Antibody recognition of an RNase III domain

A phenylalanine sits where a helix gives way to a loop in the RNase III domain of ribonuclease 3 from Nitratidesulfovibrio vulgaris. Leucines, a methionine and several arginines lie nearby, mixing nonpolar surface with positive charge. This domain is the target, and the binder is an antibody Fv. All structures here are modeled, and every effect on binding is a prediction drawn from them, not a measurement.

Target: VDELQKTIGHRFGDMELLLTAMTHSSWANEQAVPVEHNERLEFLGDAVLELCVSEELFRRFPSAREGDLTRMRSRLVSKPSLEGVARELRLDMSLRLGKGEESQGGRERGSLLSDALEAMLGAVFLDAG

Starting Fv: VH: QVQLVQSGAEVKKPGASVKVSCKAFGYTFTDSIIHWVRQAPGQGLEWVGWILNLSNDINYAQKFQGRVTMTRDTSISTAYMELSRLRSDDTAVYYCAREDLPLPAMDIWGQGTMVTVSS VL: DIQMTQSPSSVSASVGDRVTIACRASESVEDYLNWYQQRPGKAPQLLIYAASKLDSGVPSRFSGSGSGTDFTLTINSLQPEDFATYYCQQGYSRGYTFGGGTKLEIK

The predicted pose of the binder on its target:
Amino acid sequence: VDELQKTIGHRFGDMELLLTAMTHSSWANEQAVPVEHNERLEFLGDAVLELCVSEELFRRFPSAREGDLTRMRSRLVSKPSLEGVARELRLDMSLRLGKGEESQGGRERGSLLSDALEAMLGAVFLDAG
Amino acid sequence: QVQLVQSGAEVKKPGASVKVSCKAFGYTFTDSIIHWVRQAPGQGLEWVGWILNLSNDINYAQKFQGRVTMTRDTSISTAYMELSRLRSDDTAVYYCAREDLPLPAMDIWGQGTMVTVSS
Amino acid sequence: DIQMTQSPSSVSASVGDRVTIACRASESVEDYLNWYQQRPGKAPQLLIYAASKLDSGVPSRFSGSGSGTDFTLTINSLQPEDFATYYCQQGYSRGYTFGGGTKLEIK
């Protein structure tokens, strides 16, 4: 957890946000008490990512047409692109998975990694704004 | 001064692999997509695929799925294309080309790399 | 895949002539249609982007028109350096495709 905060350059004031972002529903479903998983944070993080990327493209390419900006954004926030970033950040090492998901290779599954990245962005947004 | 410089010509036997490099100069490499396009002798241009240098997002033409691998090393502004299980009909000039964001066009082309596959 | 069909496959013309090359897409590509010139022994060069916009340094005798599925490259008053092969290319879909090319020959 400390290693991940150094890698992303953000220290959480509410560590439960980071833990929730790294918690897949398969792990949460195995717990004896209710534990929140990352799906709501993923929903928020998707919007945060779209906004941040849109703002960067707007500033960087002032002569680009709206259609060109939309096209660029769709490539940058694609699932393969997010998976690539998630692997560079080693989110696989911090992800909490249930026993079944783990045994089926879920820790290396691209879709779970891209979802965790979005959830982490949602968590960073809530913690820092 | 913007240019793409490719590795030299290659002669390969059927069944081998080839890896072609494309080094970018004079612009911010991560702001671009690198395309690979090939041209067999006397034939037209054939798109092989692209790589988004910032995020490593990749798209291959269906014809090359399973045989082509595109990579890049952002620390040295270099893109690579590797083609495996070579056949004689893979003999072609292989070009890299820059798509300069935000423009959806290949505005700068490398000099081309001749790959000859013969037994 | 969006298929791009060029016609004619070759054309013979004289210096000073006006030449028209057609490109048809199998489905709409809006104005995401580019034209490239390839001289013998050289890499292709971007000529026209967004269907009608000339790339920097391209002579005004070149023009492009069209949108959707039907596109035209026109060369007015051919010069000796214009004898080359011309390719259209769609940049609309995630995967790009080229037309088959049109070889422009002297005489």

Numbering is sequential along each chain. Antibody residues are marked VH or VL, and unmarked residues belong to the target. Each design is made from the incumbent, the best so far. At the outset this is the starting Fv, which cannot be placed reliably on the target, so its contacts are unknown.

The first design changes VH Ser55 to Tyr in CDR-H2 and VL Tyr32 to Phe in CDR-L1. It ranks lower than the incumbent. Its placement is also uncertain, so neither the added ring nor the missing hydroxyl can be blamed.

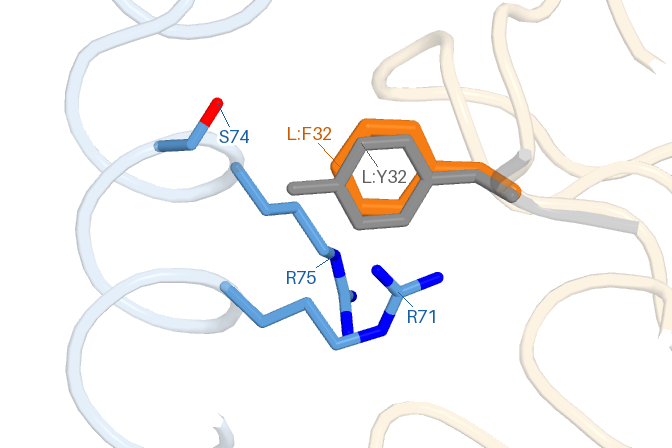
VL Tyr32 to Phe near Arg71, Ser74 and Arg75, with the earlier binder laid onto the new pose, the old side chain gray, the new orange and the target blue. Here and below, any dashes link polar atoms that lie close in one sampled model; the description keeps to bonds found in a majority of the models.

Next come VH Ile33 to Gln in CDR-H1 and VH Ser55 to Gly. The ranking hardly moves, and the incumbent stays. A polar amide and a more flexible backbone leave the docking unresolved.

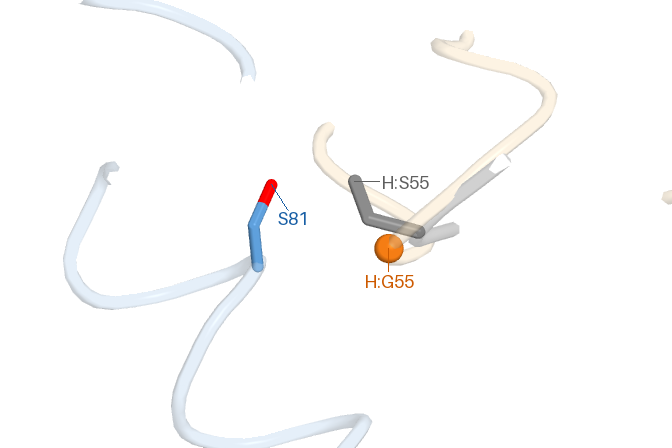
VH Ser55 to Gly beside Ser81.

Another design combines VH Leu52 to Phe in CDR-H2, VL Lys53 to Thr in CDR-L2 and VL Tyr96 to Phe in CDR-L3. It ranks about level with the incumbent and is set aside, again without dependable contacts.

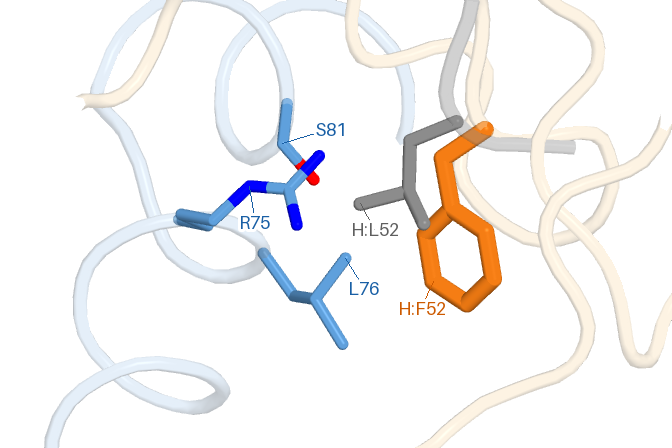
VH Leu52 to Phe near Arg75, Leu76 and Ser81.

VH Leu52 to Asp and VH Ser55 to Asn make CDR-H2 more polar. The pair is predicted to weaken binding. Losing a nonpolar side chain may matter, but the model is too uncertain to say.

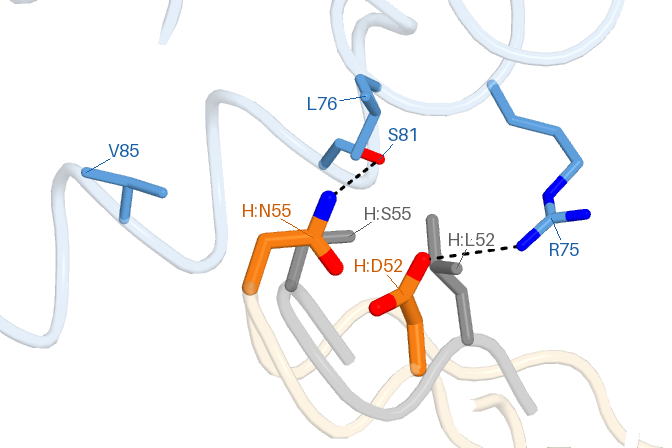
VH Ser55 to Asn and VH Leu52 to Asp near Arg75, Leu76, Ser81 and Val85.

In CDR-H3, VH Leu101 to Met and VH Pro102 to Ala accompany VL Ser52 to Asp in CDR-L2. Predicted binding is essentially unchanged, and the starting Fv remains the incumbent. Contacts can nevertheless be read in this variant: VH Met101 rests on Leu76 and VH Ala102 on Phe61, while VL Asp52 finds no lasting partner. CDR-H3 appears to face nonpolar surface.

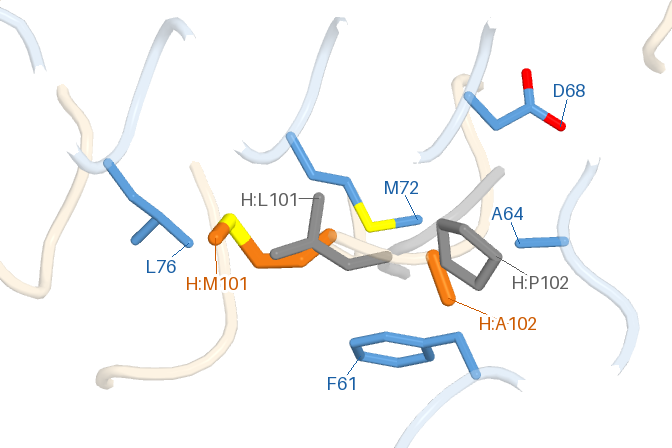
VH Pro102 to Ala and VH Leu101 to Met near Phe61, Met72 and Leu76.

VH Ser55 to Thr and VH Pro102 to Ile introduce two branched side chains. The design ranks higher and becomes the incumbent. VH Thr55 hydrogen-bonds to Ser81 and lies against both Ser81 and Val85, while VH Ile102 covers Phe61 and Ala64 in the target's loop. Threonine offers a hydroxyl and a methyl to a mixed surface, and isoleucine offers hydrocarbon to a nonpolar one. Either match could account for the gain.

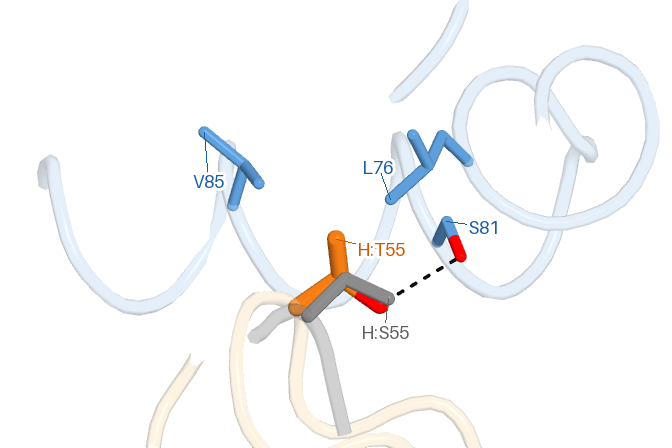
VH Ser55 to Thr near Leu76, Ser81 and Val85.

The next mutations are VH Trp50 to Asp and VH Thr55 to Ser, both in CDR-H2. The tryptophan grazes Arg75, and the threonine spans Ser81 and Val85. This design ranks lower. VH Asp50 and VH Asp57 form salt bridges with Arg75, but VH Glu99 and VL Tyr96 lose their hold on it, and framework VH Arg72 parts from Glu88. VH Ser55 keeps the hydrogen bond but misses Val85. The new charge pairs seem merely to replace existing ones while packing is lost.

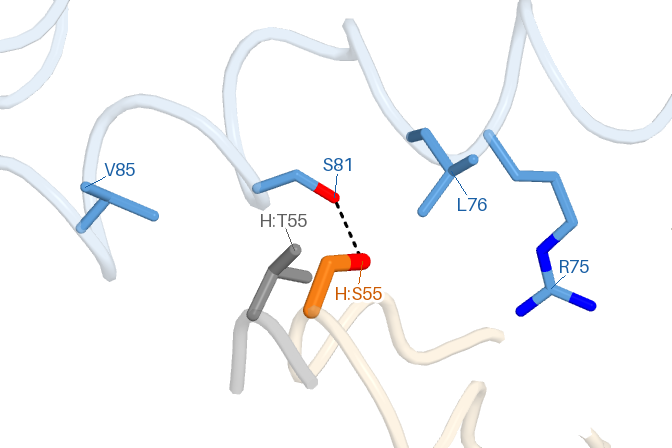
VH Thr55 to Ser near Ser81 and Val85.

VH Leu54 to Trp and VH Asp57 to Ile in CDR-H2 come with VH Leu101 to Val. In the incumbent, VH Leu54 brushes Leu76, VH Asp57 hydrogen-bonds to Ser78 and meets Pro80 and Ser81, and VH Leu101 touches Met72. The combination is predicted to weaken binding. The tryptophan reaches Arg60, Phe61 and Met72, the isoleucine Leu76 and Ser81, and the valine Phe61 and Met72. However, the Fv shifts and VH Thr55 leaves Ser81 and Val85, which may cost more than the new packing supplies.

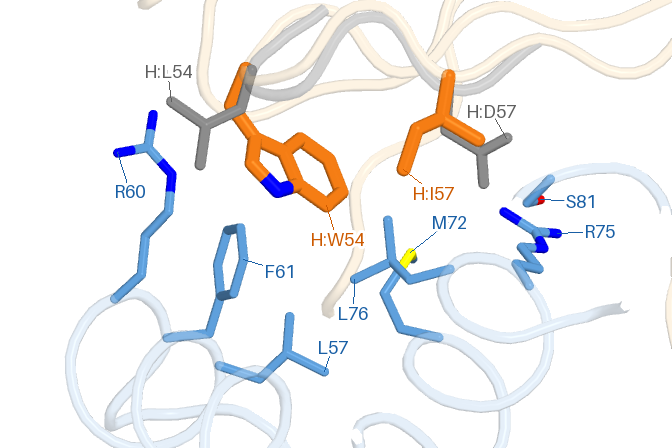
VH Asp57 to Ile and VH Leu54 to Trp near Arg60, Phe61, Met72 and Leu76, with the earlier binder laid onto the new pose.

VH Asp31 to Glu in CDR-H1 joins VL Arg94 to Lys and VL Tyr96 to Val in CDR-L3. The aspartate pairs with Arg60, VL Arg94 skims Pro80, and the tyrosine hydrogen-bonds to Arg71 and Arg75. The result ranks lower. VH Glu31 preserves the salt bridge, but neither new VL residue holds a contact. The lost tyrosine hydrogen bonds, which a valine side chain cannot make, are a plausible cause.

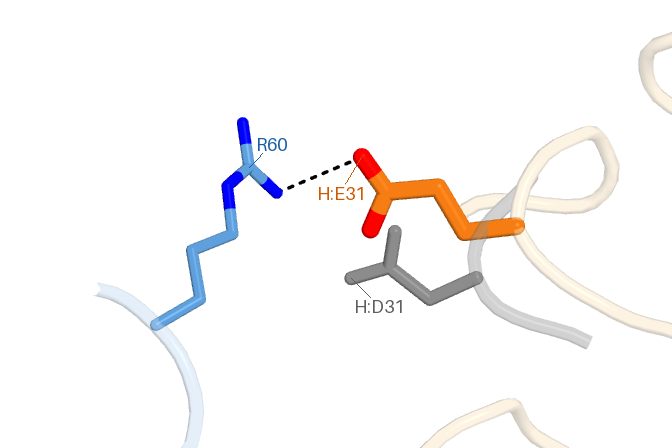
VH Asp31 to Glu beside Arg60.

VH Ile33 to Phe enlarges a residue that just reaches Arg75, and VH Ile102 to Ala trims one lying on Phe61 and Ala64. The ranking is about the same, so the incumbent stands. VH Phe33 leans on Arg75, VH Ala102 retains only Phe61, and VH Glu99 loses its salt bridge to Arg71. Gains and losses may cancel.

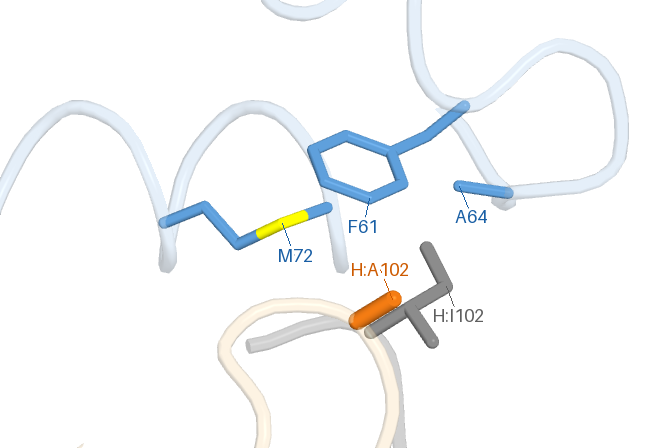
VH Ile102 to Ala near Phe61, Ala64 and Met72.

VH Ile33 to Leu reshapes the same glancing contact with Arg75, and VH Leu101 to Trp enlarges the residue on Met72. Together they are predicted to strengthen binding, and both are carried forward. VH Leu33 settles against Arg75, VH Trp101 spreads across Leu57, Phe61, Met72 and Leu76, and VH Ile102 now also meets Asp68. The broad indole probably buries nonpolar surface that leucine leaves exposed, although its contribution is not isolated.

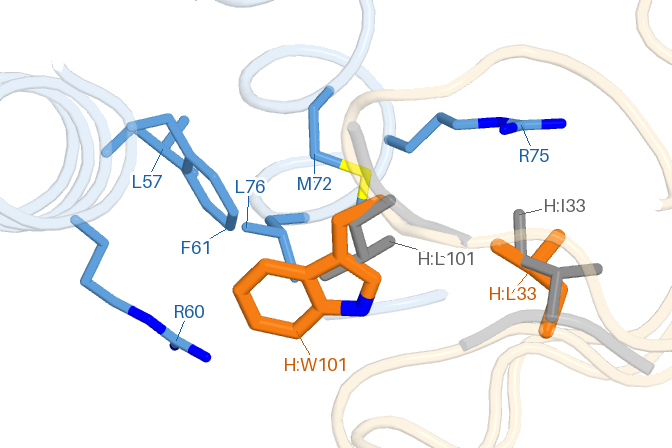
VH Leu101 to Trp and VH Ile33 to Leu near Leu57, Phe61, Met72, Arg75 and Leu76.

VH Leu54 to Met is paired with VH Pro104 to Trp in CDR-H3. The leucine lightly touches Leu76 and Glu88, and the proline grazes Arg71. The design ranks far lower and can no longer be docked reliably. There may be no room for an indole in place of the proline, but no contacts are available to confirm this.

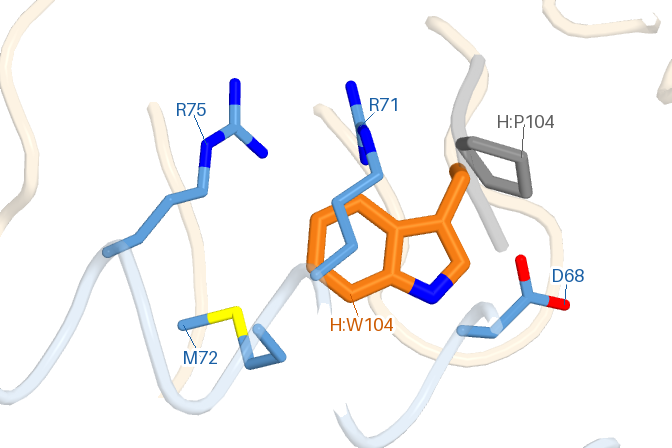
VH Pro104 to Trp near Asp68, Arg71, Met72 and Arg75, with the variant laid onto the earlier pose.

Next are VH Leu33 to Asp, VH Trp101 to Leu and VH Ile102 to Pro. These replace the leucine on Arg75, the indole on the nonpolar patch, and the isoleucine on Phe61, Ala64, Asp68 and Leu69. They are predicted to weaken binding greatly. VH Asp33 forms a salt bridge with Arg75, which loses its hydrogen bond to VL Tyr96. VH Leu101 scarcely reaches Met72, and VH Pro102 keeps only Phe61. An added charge pair apparently cannot repay so much lost packing.

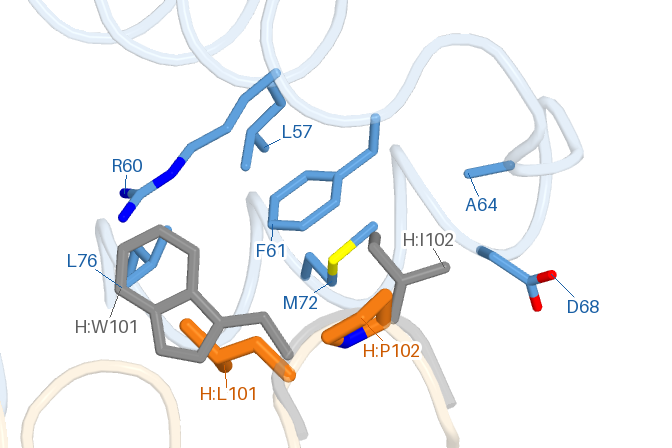
VH Ile102 to Pro and VH Trp101 to Leu near Phe61, Ala64, Met72 and Leu76.

VH Asp57 to Ala comes with VH Asp100 to Glu in CDR-H3 and VL Gly91 to Ser in CDR-L3. In this incumbent, VH Asp57 rests on Pro80 and Ser81, VH Asp100 has no steady target partner, and VL Gly91 makes a backbone hydrogen bond to Arg71. The design ranks higher and takes over as incumbent. The new residues make the same contacts, so these do not explain the gain. Alanine may avoid the cost of partly burying a charge, and an unfavorable approach between VL Lys53 and Arg65 disappears, which could also help.

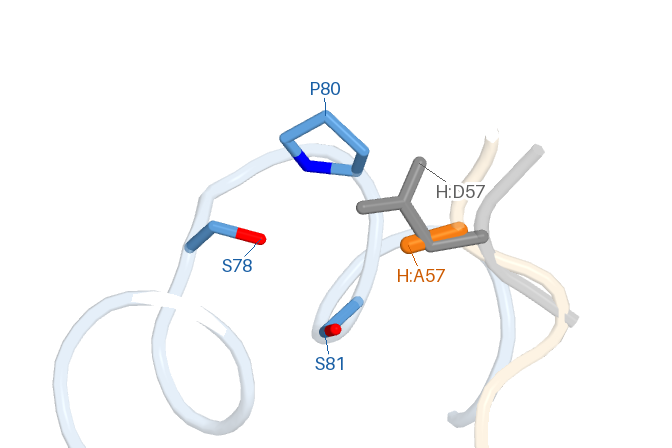
VH Asp57 to Ala near Ser78, Pro80 and Ser81.

VH Ala57 to Asp and VH Trp101 to Leu restore two starting residues. The alanine lies on Pro80 and Ser81, and the tryptophan on Leu57, Arg60, Phe61, Met72 and Leu76. This pair ranks lower. VH Asp57 keeps the same neighbors, but VH Leu101 retains only Met72, and the salt bridge from VH Glu99 to Arg71 breaks. Uncovering the nonpolar patch is the likeliest reason, though the restored charge may share the blame.

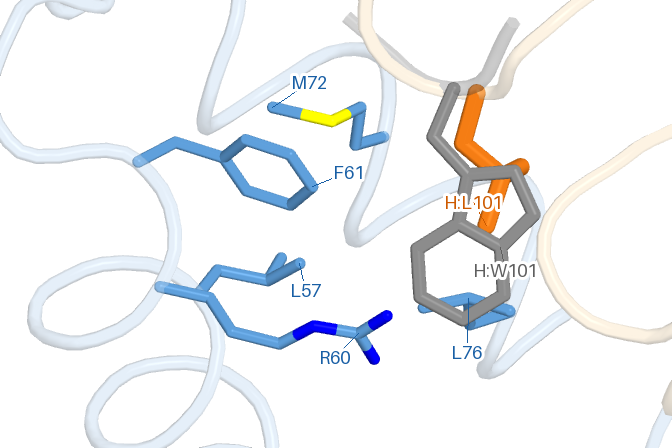
VH Trp101 to Leu near Leu57, Arg60, Phe61, Met72 and Leu76.

The best design therefore carries VH Ile33 to Leu, VH Ser55 to Thr, VH Asp57 to Ala, VH Asp100 to Glu, VH Leu101 to Trp, VH Pro102 to Ile and VL Gly91 to Ser. It ranks far higher than the starting Fv, and its interface is modeled with confidence.

Final Fv: VH: QVQLVQSGAEVKKPGASVKVSCKAFGYTFTDSLIHWVRQAPGQGLEWVGWILNLTNAINYAQKFQGRVTMTRDTSISTAYMELSRLRSDDTAVYYCAREEWILPAMDIWGQGTMVTVSS VL: DIQMTQSPSSVSASVGDRVTIACRASESVEDYLNWYQQRPGKAPQLLIYAASKLDSGVPSRFSGSGSGTDFTLTINSLQPEDFATYYCQQSYSRGYTFGGGTKLEIK

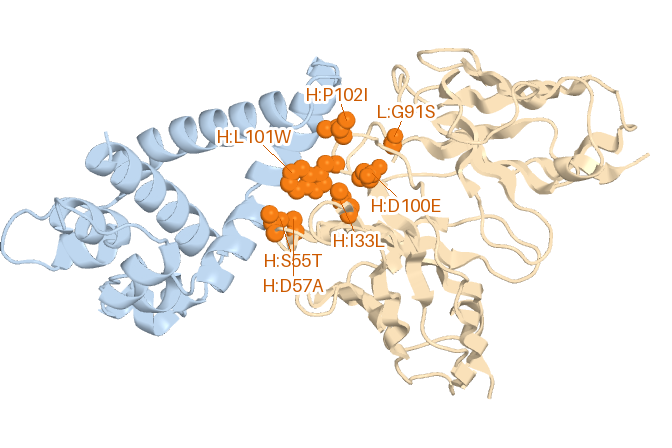
The final complex, with the target pale blue, the Fv pale orange and the side chains that differ from the start as orange spheres.

Against this target, the predictions favor a nonpolar center with polar partners around it. A broad aromatic at VH 101 covers the patch around Phe61 and Met72, beside a nonpolar residue at VH 102. Threonine at VH 55 suits Ser81 and Val85, a small neutral residue at VH 57 fits against Pro80, and VH Leu33, VH Trp50 and VH Leu52 pack around Arg75. Acidic side chains meet the target's arginines: VH Asp31 pairs with Arg60, VL Asp31 with Arg65, and VH Glu99 with Arg71 and Arg75. VH Arg72 pairs with Glu88, VL Tyr32 hydrogen-bonds to Asp68, and VL Ser91 and VL Tyr96 hydrogen-bond to Arg71.

The predictions disfavor trading the packing residues around Arg75 for aspartate, returning VH 101 to leucine, placing tryptophan at VH 54 or VH 104, and replacing VL Tyr96 with valine. Each of these preferences is inferred from designs carrying several mutations at once.